Editing a minibinder against an AbiEii/AbiGii family nucleotidyl transferase

This site asks a binder to cover nonpolar and aromatic side chains while accommodating the charged groups beside them. It spans strand, loop and helix residues of a nucleotidyl transferase AbiEii/AbiGii toxin family protein from Myxococcia. The binder is a helical miniprotein of 65 residues. All structures here are predictions, and each edit's effect is inferred from them rather than measured.

Target sequence: MLGELEVALDVGRHLDALNVTWCVGGSVASSILGEPRATADVDLVADLRGRHISALFASLVDSYYIDEDAAKAAVRTRGTFNVIQLASMTKVDIYCSPDEPLAREELQRRIFIEVEGQRLPCASAEDIILQKLLWFVEGGSVSDRQWRDIRGVIRVQGPALDRAYLERHAASHGVLELLHRALNG

Starting binder sequence: MSPLSDSEIEQIRRYLAVIKRYRASGNRTPSMEELVQSILNKMLRLAREADHEELEEAVIEVQNQ

Predicted complex (target, then binder):
Amino acid sequence: MLGELEVALDVGRHLDALNVTWCVGGSVASSILGEPRATADVDLVADLRGRHISALFASLVDSYYIDEDAAKAAVRTRGTFNVIQLASMTKVDIYCSPDEPLAREELQRRIFIEVEGQRLPCASAEDIILQKLLWFVEGGSVSDRQWRDIRGVIRVQGPALDRAYLERHAASHGVLELLHRALNG
Amino acid sequence: MSPLSDSEIEQIRRYLAVIKRYRASGNRTPSMEELVQSILNKMLRLAREADHEELEEAVIEVQNQ
């Protein structure tokens, strides 16, 4: 966990230098805000745009494997590309946040967690649940690991969760019934 | 043909060295191996497109490790 967080902060410093807003998502975020589990990968959400890619590549290429064409494609498609920290062989998946309401709200709602004296931007509990519900559906609704992560965040956060926000965005993305199953099960 | 610059060749050799060390470490996971294979395939394509025989052989050596 700490090694993965250090890699997240390192990539994040390169994004900060470009004035790109970012936060940690995925299983690292759900481990922080829900029930912890071992994870090998780091997931970042970033408002990365085409204009940033050349500079990002130049800043990362000495310390990371980065495929500039893959990064350009990920921004264009609002998808994901990865980088690998060469020193640790740690994979970082960078999700290119689209210019859409949920995506903008996710980055605006990011929280800051103190880890070993450093401030780590992290997705909100609600946005972790929403993103993992979408990933669960995309994967054919069969990932026990994604479901367990969702349930863990719900259990730990409990009444602190913003139910109106969750339901509004789940309905917008067609996963409201699934959200209710996660909340009630 | 698209010749590789000296800096591009150096970068490929750096990636090969890192991958070789990673594979020797015994800490290989299926997801990282899939990504490493993709990287090596790209390096091989670049070496072949540049007609750079020495670099092509270096990539193949690491692929067979």
């Amino acid at each position: 966990m700490l090694g993965e967080l250090e890699v997240a902060l390192d990539v994040g410093r390169h994004l900060d230098a470009l004035n790109v807003t970012w936060c940690v998502g995925g299983s690292v975020a759900s481990s922080i805000l829900g029930e912890p589990r071992a994870t090998a990968d780091v997931d970042l959400v970033a408002d990365l745009r085409g204009r940033h890619i050349s500079a990002l590549f130049a800043s990362l290429v000495d310390s990371y494997y980065i495929d500039e064409d893959a990064a350009k494609a990920a921004v264009r498609t609002r998808g994901t590309f990865n980088v690998i920290q060469l020193a640790s062989m740690t994979k970082v998946d960078i999700y290119c946040s689209p210019d859409e309401p949920l995506a903008r709200e996710e980055l605006q709602r990011r929280i800051f967690i103190e880890v070993e004296g450093q401030r780590l931007p992290c997705a909100s509990a609600e946005d972790i649940i929403l993103q993992k519900l979408l990933w669960f559906v995309e994967g054919g609704s069969v990932s026990d690991r994604q479901w367990r992560d969702i349930r863990g965040v719900i259990r730990v956060q409990g009444p602190a969760l913003d139910r109106a926000y969750l339901e509004r965005h789940a309905a917008s993305h067609g996963v409201l019934e699934l959200l209710h199953r996660a909340l009630n099960g | 043909m698209s010749p590789l610059s000296d800096s591009e060749i150096e970068q490929i050799r750096r990636y090969l060295a890192v991958i070789k060390r990673y594979r020797a470490s015994g800490n290989r996971t299926p997801s990282m191996e899939e990504l490493v294979q993709s990287i090596l395939n790209k390096m091989l394509r670049l070496a072949r497109e540049a007609d750079h025989e020495e670099l092509e052989e270096a990539v193949i050596e690491v692929q067979n490790q």

At the outset, the binder's first helix lays Tyr15 against target Tyr65 and Leu86, Val18 against target Leu86 and Met89, and Tyr22 against that same methionine. From the second helix, Met32 and Leu35 together cover the target's strand residues Asn82, Ile84, Met89 and Lys91. Farther along, Ile39 meets target Tyr65, and Lys42 forms a salt bridge with target Asp67. Every edit is made to the working design, meaning the best binder so far.

Design 1. With tryptophan in place of Met32, predicted affinity falls sharply. The methionine, on the second helix, fits against target Ile84, Met89 and Lys91, whereas the edited binder cannot be placed reliably on the target. A rigid indole may be too bulky for a space that suits a flexible chain. Met32 stays.

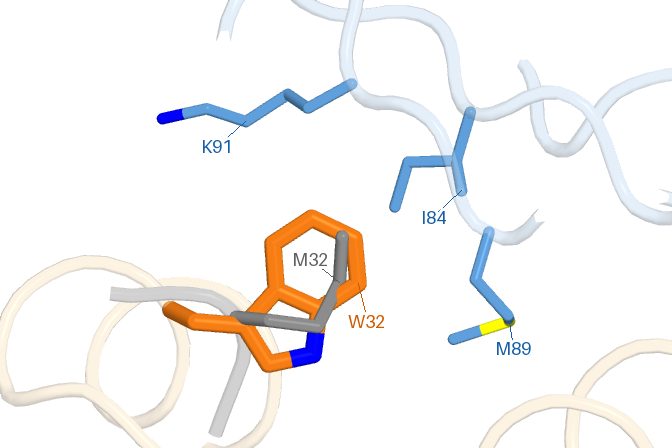
Tryptophan in place of Met32, with the old side chain gray, the new one orange, and target Ile84, Met89 and Lys91 blue. These views use one predicted model apiece and draw its polar contacts as dashes; only those that persist from model to model count as bonds in the text.

Design 2. Methionine in place of Tyr15 is predicted to diminish binding greatly. The tyrosine lies against the target's loop residues Tyr65 and Leu86, and without it no convincing complex emerges. Methionine is nonpolar but probably cannot replace the ring's broad surface in this setting. The edit is dropped.

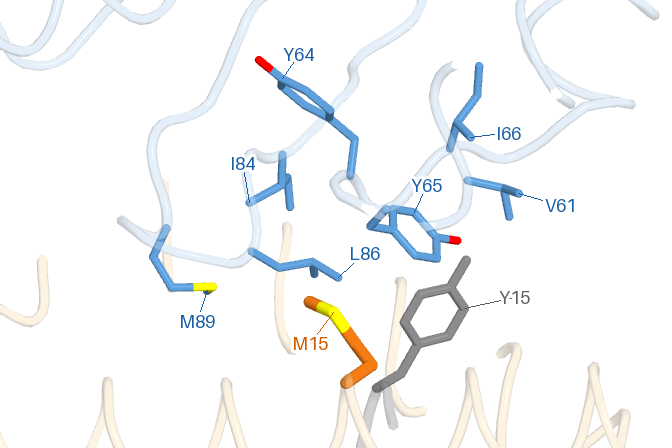
Methionine in place of Tyr15, with target residues including Tyr65 and Leu86.

Design 3. Alanine in place of Gln11 is expected to hurt binding badly. The glutamine, on the first helix, only grazes target Val61, yet with alanine the binder's placement becomes uncertain. So light a contact does not explain so large a loss. The starting sequence remains the working design.

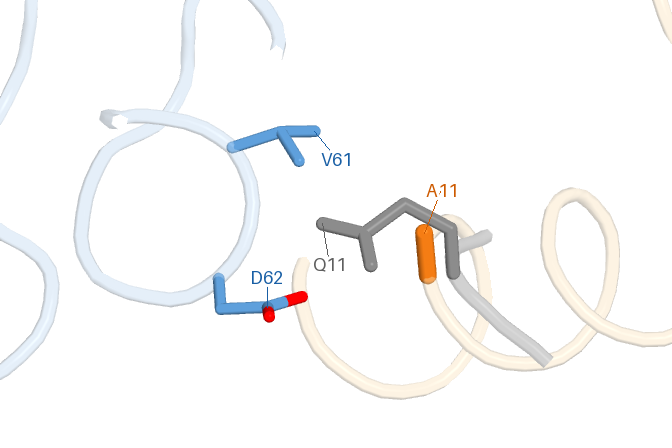
Alanine in place of Gln11, beside target Val61 and Asp62.

Design 4. With arginine in place of Gln11, predicted binding is improved. Arginine rests against Val61, on a target helix that glutamine scarcely reaches. Its long aliphatic stem plausibly covers the valine while leaving the charged tip in water. Arg11 enters the working design.

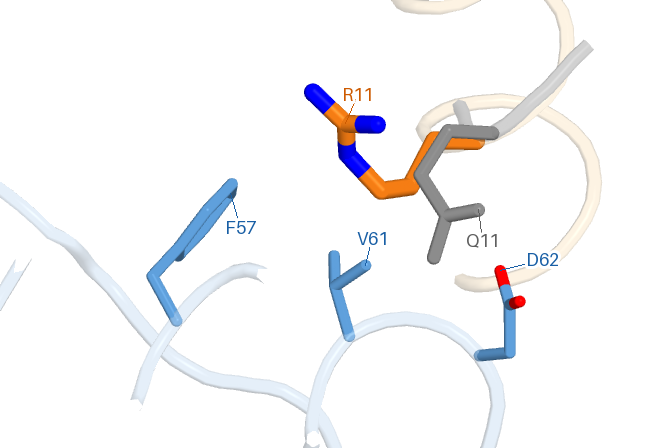
Arginine in place of Gln11, beside target Phe57, Val61 and Asp62.

Design 5. Arginine in place of the binder's Glu57 leaves predicted binding essentially unchanged. Neither side chain makes lasting contact with the target from this spot on the third helix, which probably explains why reversing the charge matters so little. The glutamate is retained.

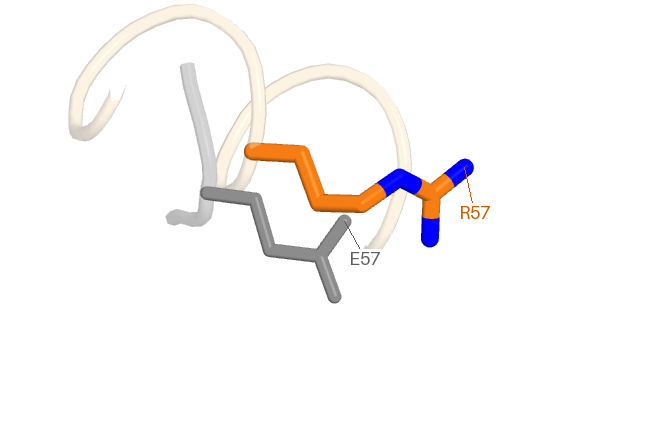
Arginine in place of binder Glu57, with no target residue near enough to draw.

Design 6. Leucine in place of Arg11, phenylalanine in place of Tyr22, histidine in place of Leu35 and isoleucine in place of Val36 give a design predicted to bind worse. Leu11 still meets target Val61, and Phe22 still meets target Met89. Ile36, on the second helix, closes in on that methionine, while Val18 loses it. His35 only skims target Asn82, Ile84 and Lys91, which leucine covers well. A polar ring on this strand surface is a plausible cause, although the combined edits leave that unproven. None is kept.

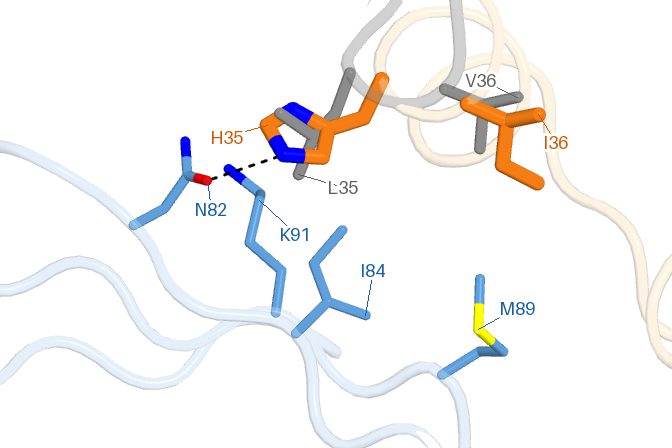
Histidine in place of Leu35 and isoleucine in place of Val36, with target Asn82, Ile84, Met89 and Lys91.

Design 7. With phenylalanine in place of Met43, on the second helix, predicted affinity holds about level. The ring turns a glancing contact with target Tyr65 into a fuller one. Binder Arg14 gains a hydrogen bond to the target backbone at Asp62, as does binder Tyr15 at Val61 and Tyr64, but Val18 parts from target Met89. The added contacts bring no clear net benefit, and the edit is set aside.

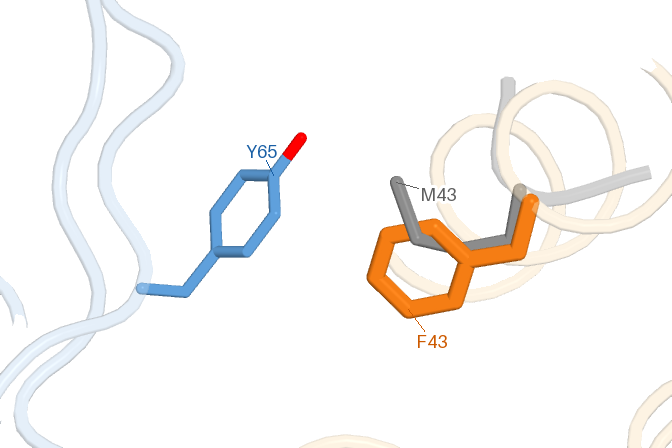
Phenylalanine in place of Met43, next to target Tyr65.

Design 8. Threonine in place of Arg14 is expected to make little difference to binding. From the first helix, arginine brushes target Asp62 and Leu86, and threonine keeps only the faint leucine contact. There seems to be little to lose here at this stage. Arg14 stays.

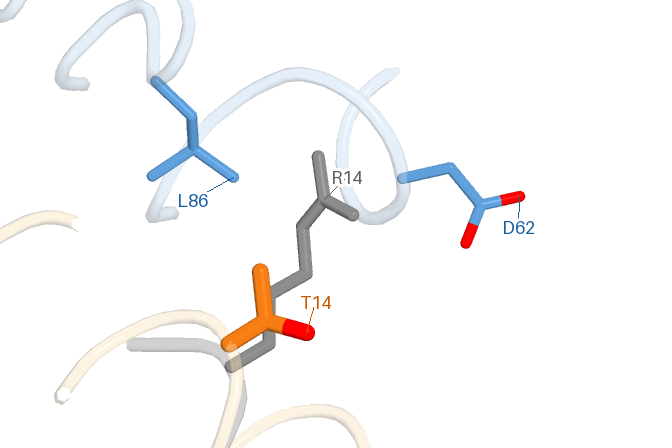
Threonine in place of Arg14, with target Asp62 and Leu86.

Design 9. With aspartate in place of Val18, predicted binding is greatly reduced. Aspartate still lies against target Leu86 but gives up Met89, and binder Leu35 loses target Asn82. New hydrogen bonds from Tyr15 to the target backbone at Val61 and Tyr64 do not compensate. The likely cost is stripping water from a carboxylate beside nonpolar side chains. The edit is discarded.

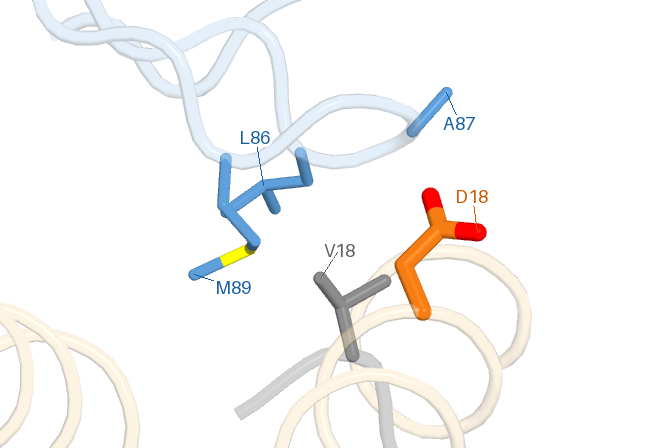
Aspartate in place of Val18, with target Leu86, Ala87 and Met89.

Design 10. Alanine in place of both Arg11 and Val18, isoleucine in place of Val36 and valine in place of Ile39 leave predicted binding about the same. Ala11 loses target Val61, Ala18 keeps only target Leu86, and Leu35 slips off target Asn82. Val39 still reaches target Tyr65. Possibly offsetting the losses, Ile36 settles against target Met89, and Arg14 leans on target Asp62 and hydrogen-bonds to its backbone. Alanine at position 11 is thus tolerated here, unlike in design 3. Because design 9 loses the same Met89 and Asn82 contacts, charge looks the likelier problem there. The working design does not change.

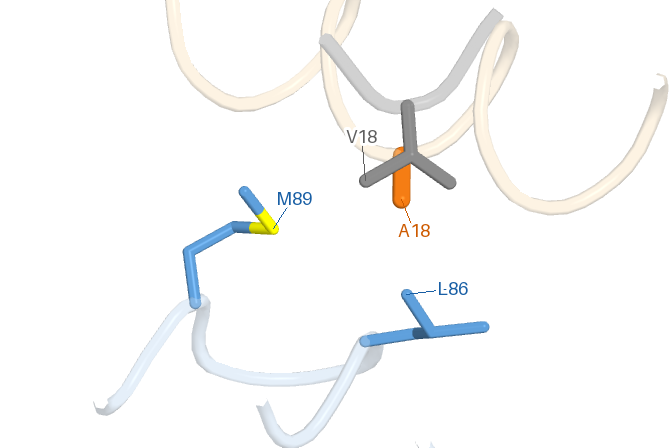
Alanine in place of Val18, with target Leu86 and Met89.

Design 11. Phenylalanine in place of Tyr15 is predicted to boost binding. The ring keeps target Tyr65 and Leu86 as partners, while binder Arg14, Ile19 and Met43 now sit against target Asp62, Met89 and Tyr65, respectively. Removing the hydroxyl may let both helices seat more closely. Phe15 is carried forward with Arg11.

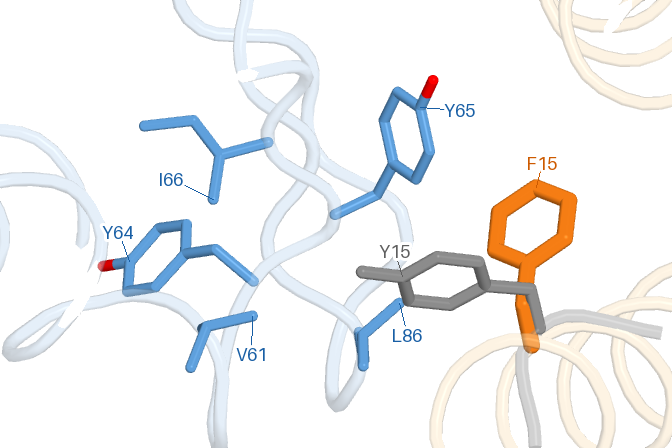
Phenylalanine in place of Tyr15, with target residues including Val61, Tyr65 and Leu86.

Design 12. This design has lysine in place of Arg14, glutamine in place of Phe15, glycine in place of Ile39 and arginine in place of Lys42. Predicted affinity falls steeply, and no dependable binding mode remains. In the working design, Arg14 and Lys42 form salt bridges with target Asp62 and Asp67, while Phe15 and Ile39 cover target Tyr65. Both charges are conserved, so lost nonpolar cover or a helix loosened by glycine seems the likelier cause, though neither is isolated. All four edits are dropped.

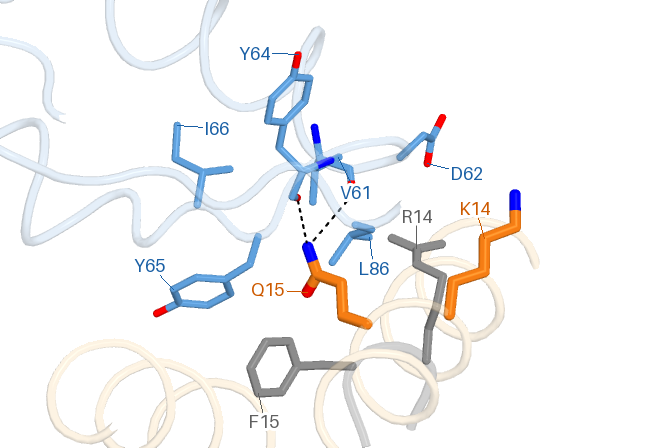
Glutamine in place of Phe15 and lysine in place of Arg14, with target residues including Asp62, Tyr65 and Leu86.

Design 13. Leucine in place of Arg14, histidine in place of Ile19, valine in place of Met32 and lysine in place of Val36 are together expected to hurt binding severely. The binder's position on the target is left unresolved. The edits remove the salt-bridge partner of target Asp62 and put polar, shorter or charged side chains around target Met89. Any of these could contribute, and none is adopted.

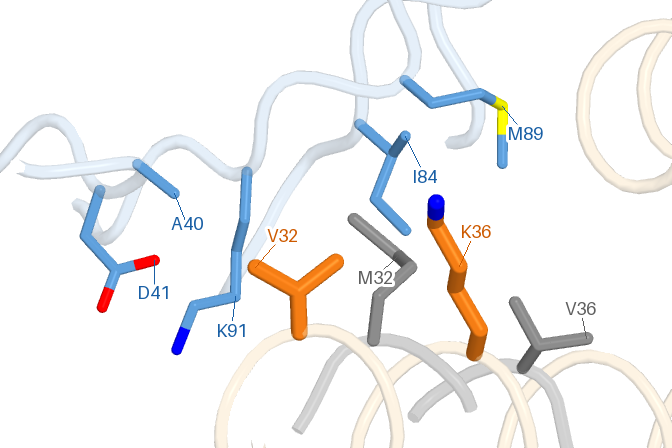
Valine in place of Met32 and lysine in place of Val36, with target residues including Ile84, Met89 and Lys91.

Design 14. With threonine in place of Phe15, the design is predicted to bind far worse. The short side chain hardly reaches target Tyr65 and Leu86, and binder Ile19 and Met43 come away from target Met89 and Tyr65. The ring appears to support its neighbours' contacts as well as its own. The working design stands.

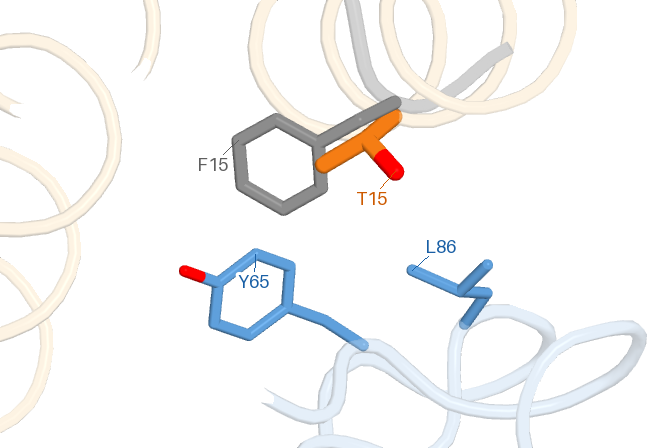
Threonine in place of Phe15, with target Tyr65 and Leu86.

Design 15. Threonine in place of Phe15 is combined with alanine in place of Val18 and phenylalanine in place of both Ile19 and Met43. Predicted affinity rises. Thr15 sits against target Tyr65, and Ala18 against target Leu86. Phe19 extends the isoleucine's reach from target Met89 to include Ile84. Phe43 lies against target Tyr65, which also gains a hydrogen bond from Lys42. Since Thr15 alone is costly and Phe43 alone is neutral in an earlier background, the edits probably cooperate, with new rings replacing the lost bulk. No single edit can take the credit, and all four are kept.

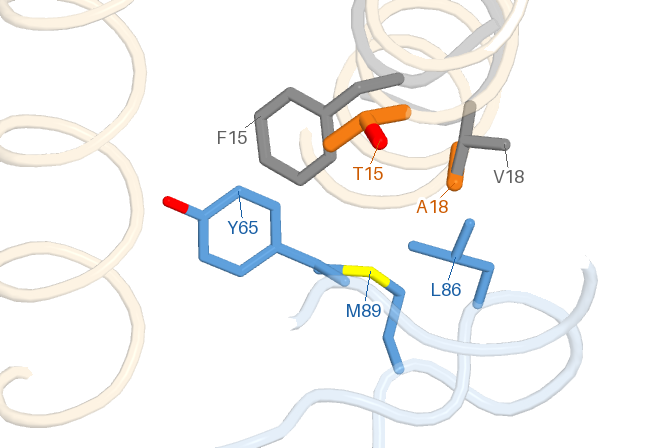
Threonine in place of Phe15 and alanine in place of Val18, with target Tyr65, Leu86 and Met89.

Design 15 is the best overall, with a confidently modelled interface and predicted binding far better than at the start. It carries the new residues Arg11, Thr15, Ala18, Phe19 and Phe43.

Final binder sequence: MSPLSDSEIERIRRTLAAFKRYRASGNRTPSMEELVQSILNKFLRLAREADHEELEEAVIEVQNQ

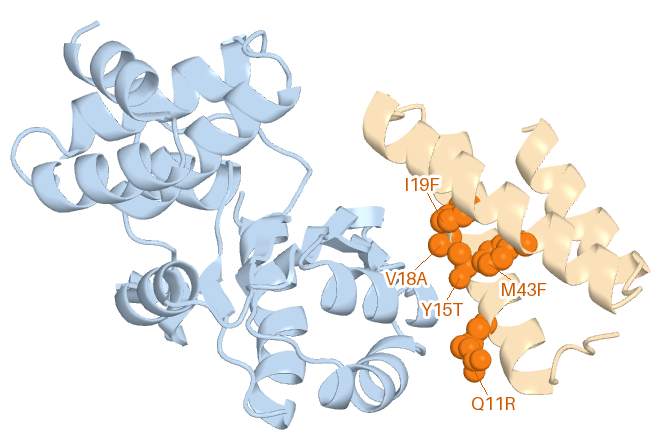
The final complex, with the target pale blue, the binder pale orange, and side chains that differ from the start as orange spheres.

The predictions favor nonpolar cover over target Tyr65, Ile84, Leu86 and Met89. On the binder's first helix, that means either phenylalanine at 15, or the smaller Thr15 and Ala18 accompanied by Phe19 and the second helix's Phe43. An aromatic residue at 22 adds cover on target Met89. On the second helix, Met32 and Leu35 suit the target's strands, and a branched aliphatic residue at 39 suits its Tyr65. Around this core the favored design has long basic side chains: Arg11 over target Val61, and Arg14 and Lys42 paired with target Asp62 and Asp67. The predictions argue against tryptophan at 32, a negative charge at 18, and removing the ring at 15 without adding bulk nearby. Less certainly, since those edits come only in groups, they also disfavor polar side chains at 19, 35 and 36 and glycine at 39.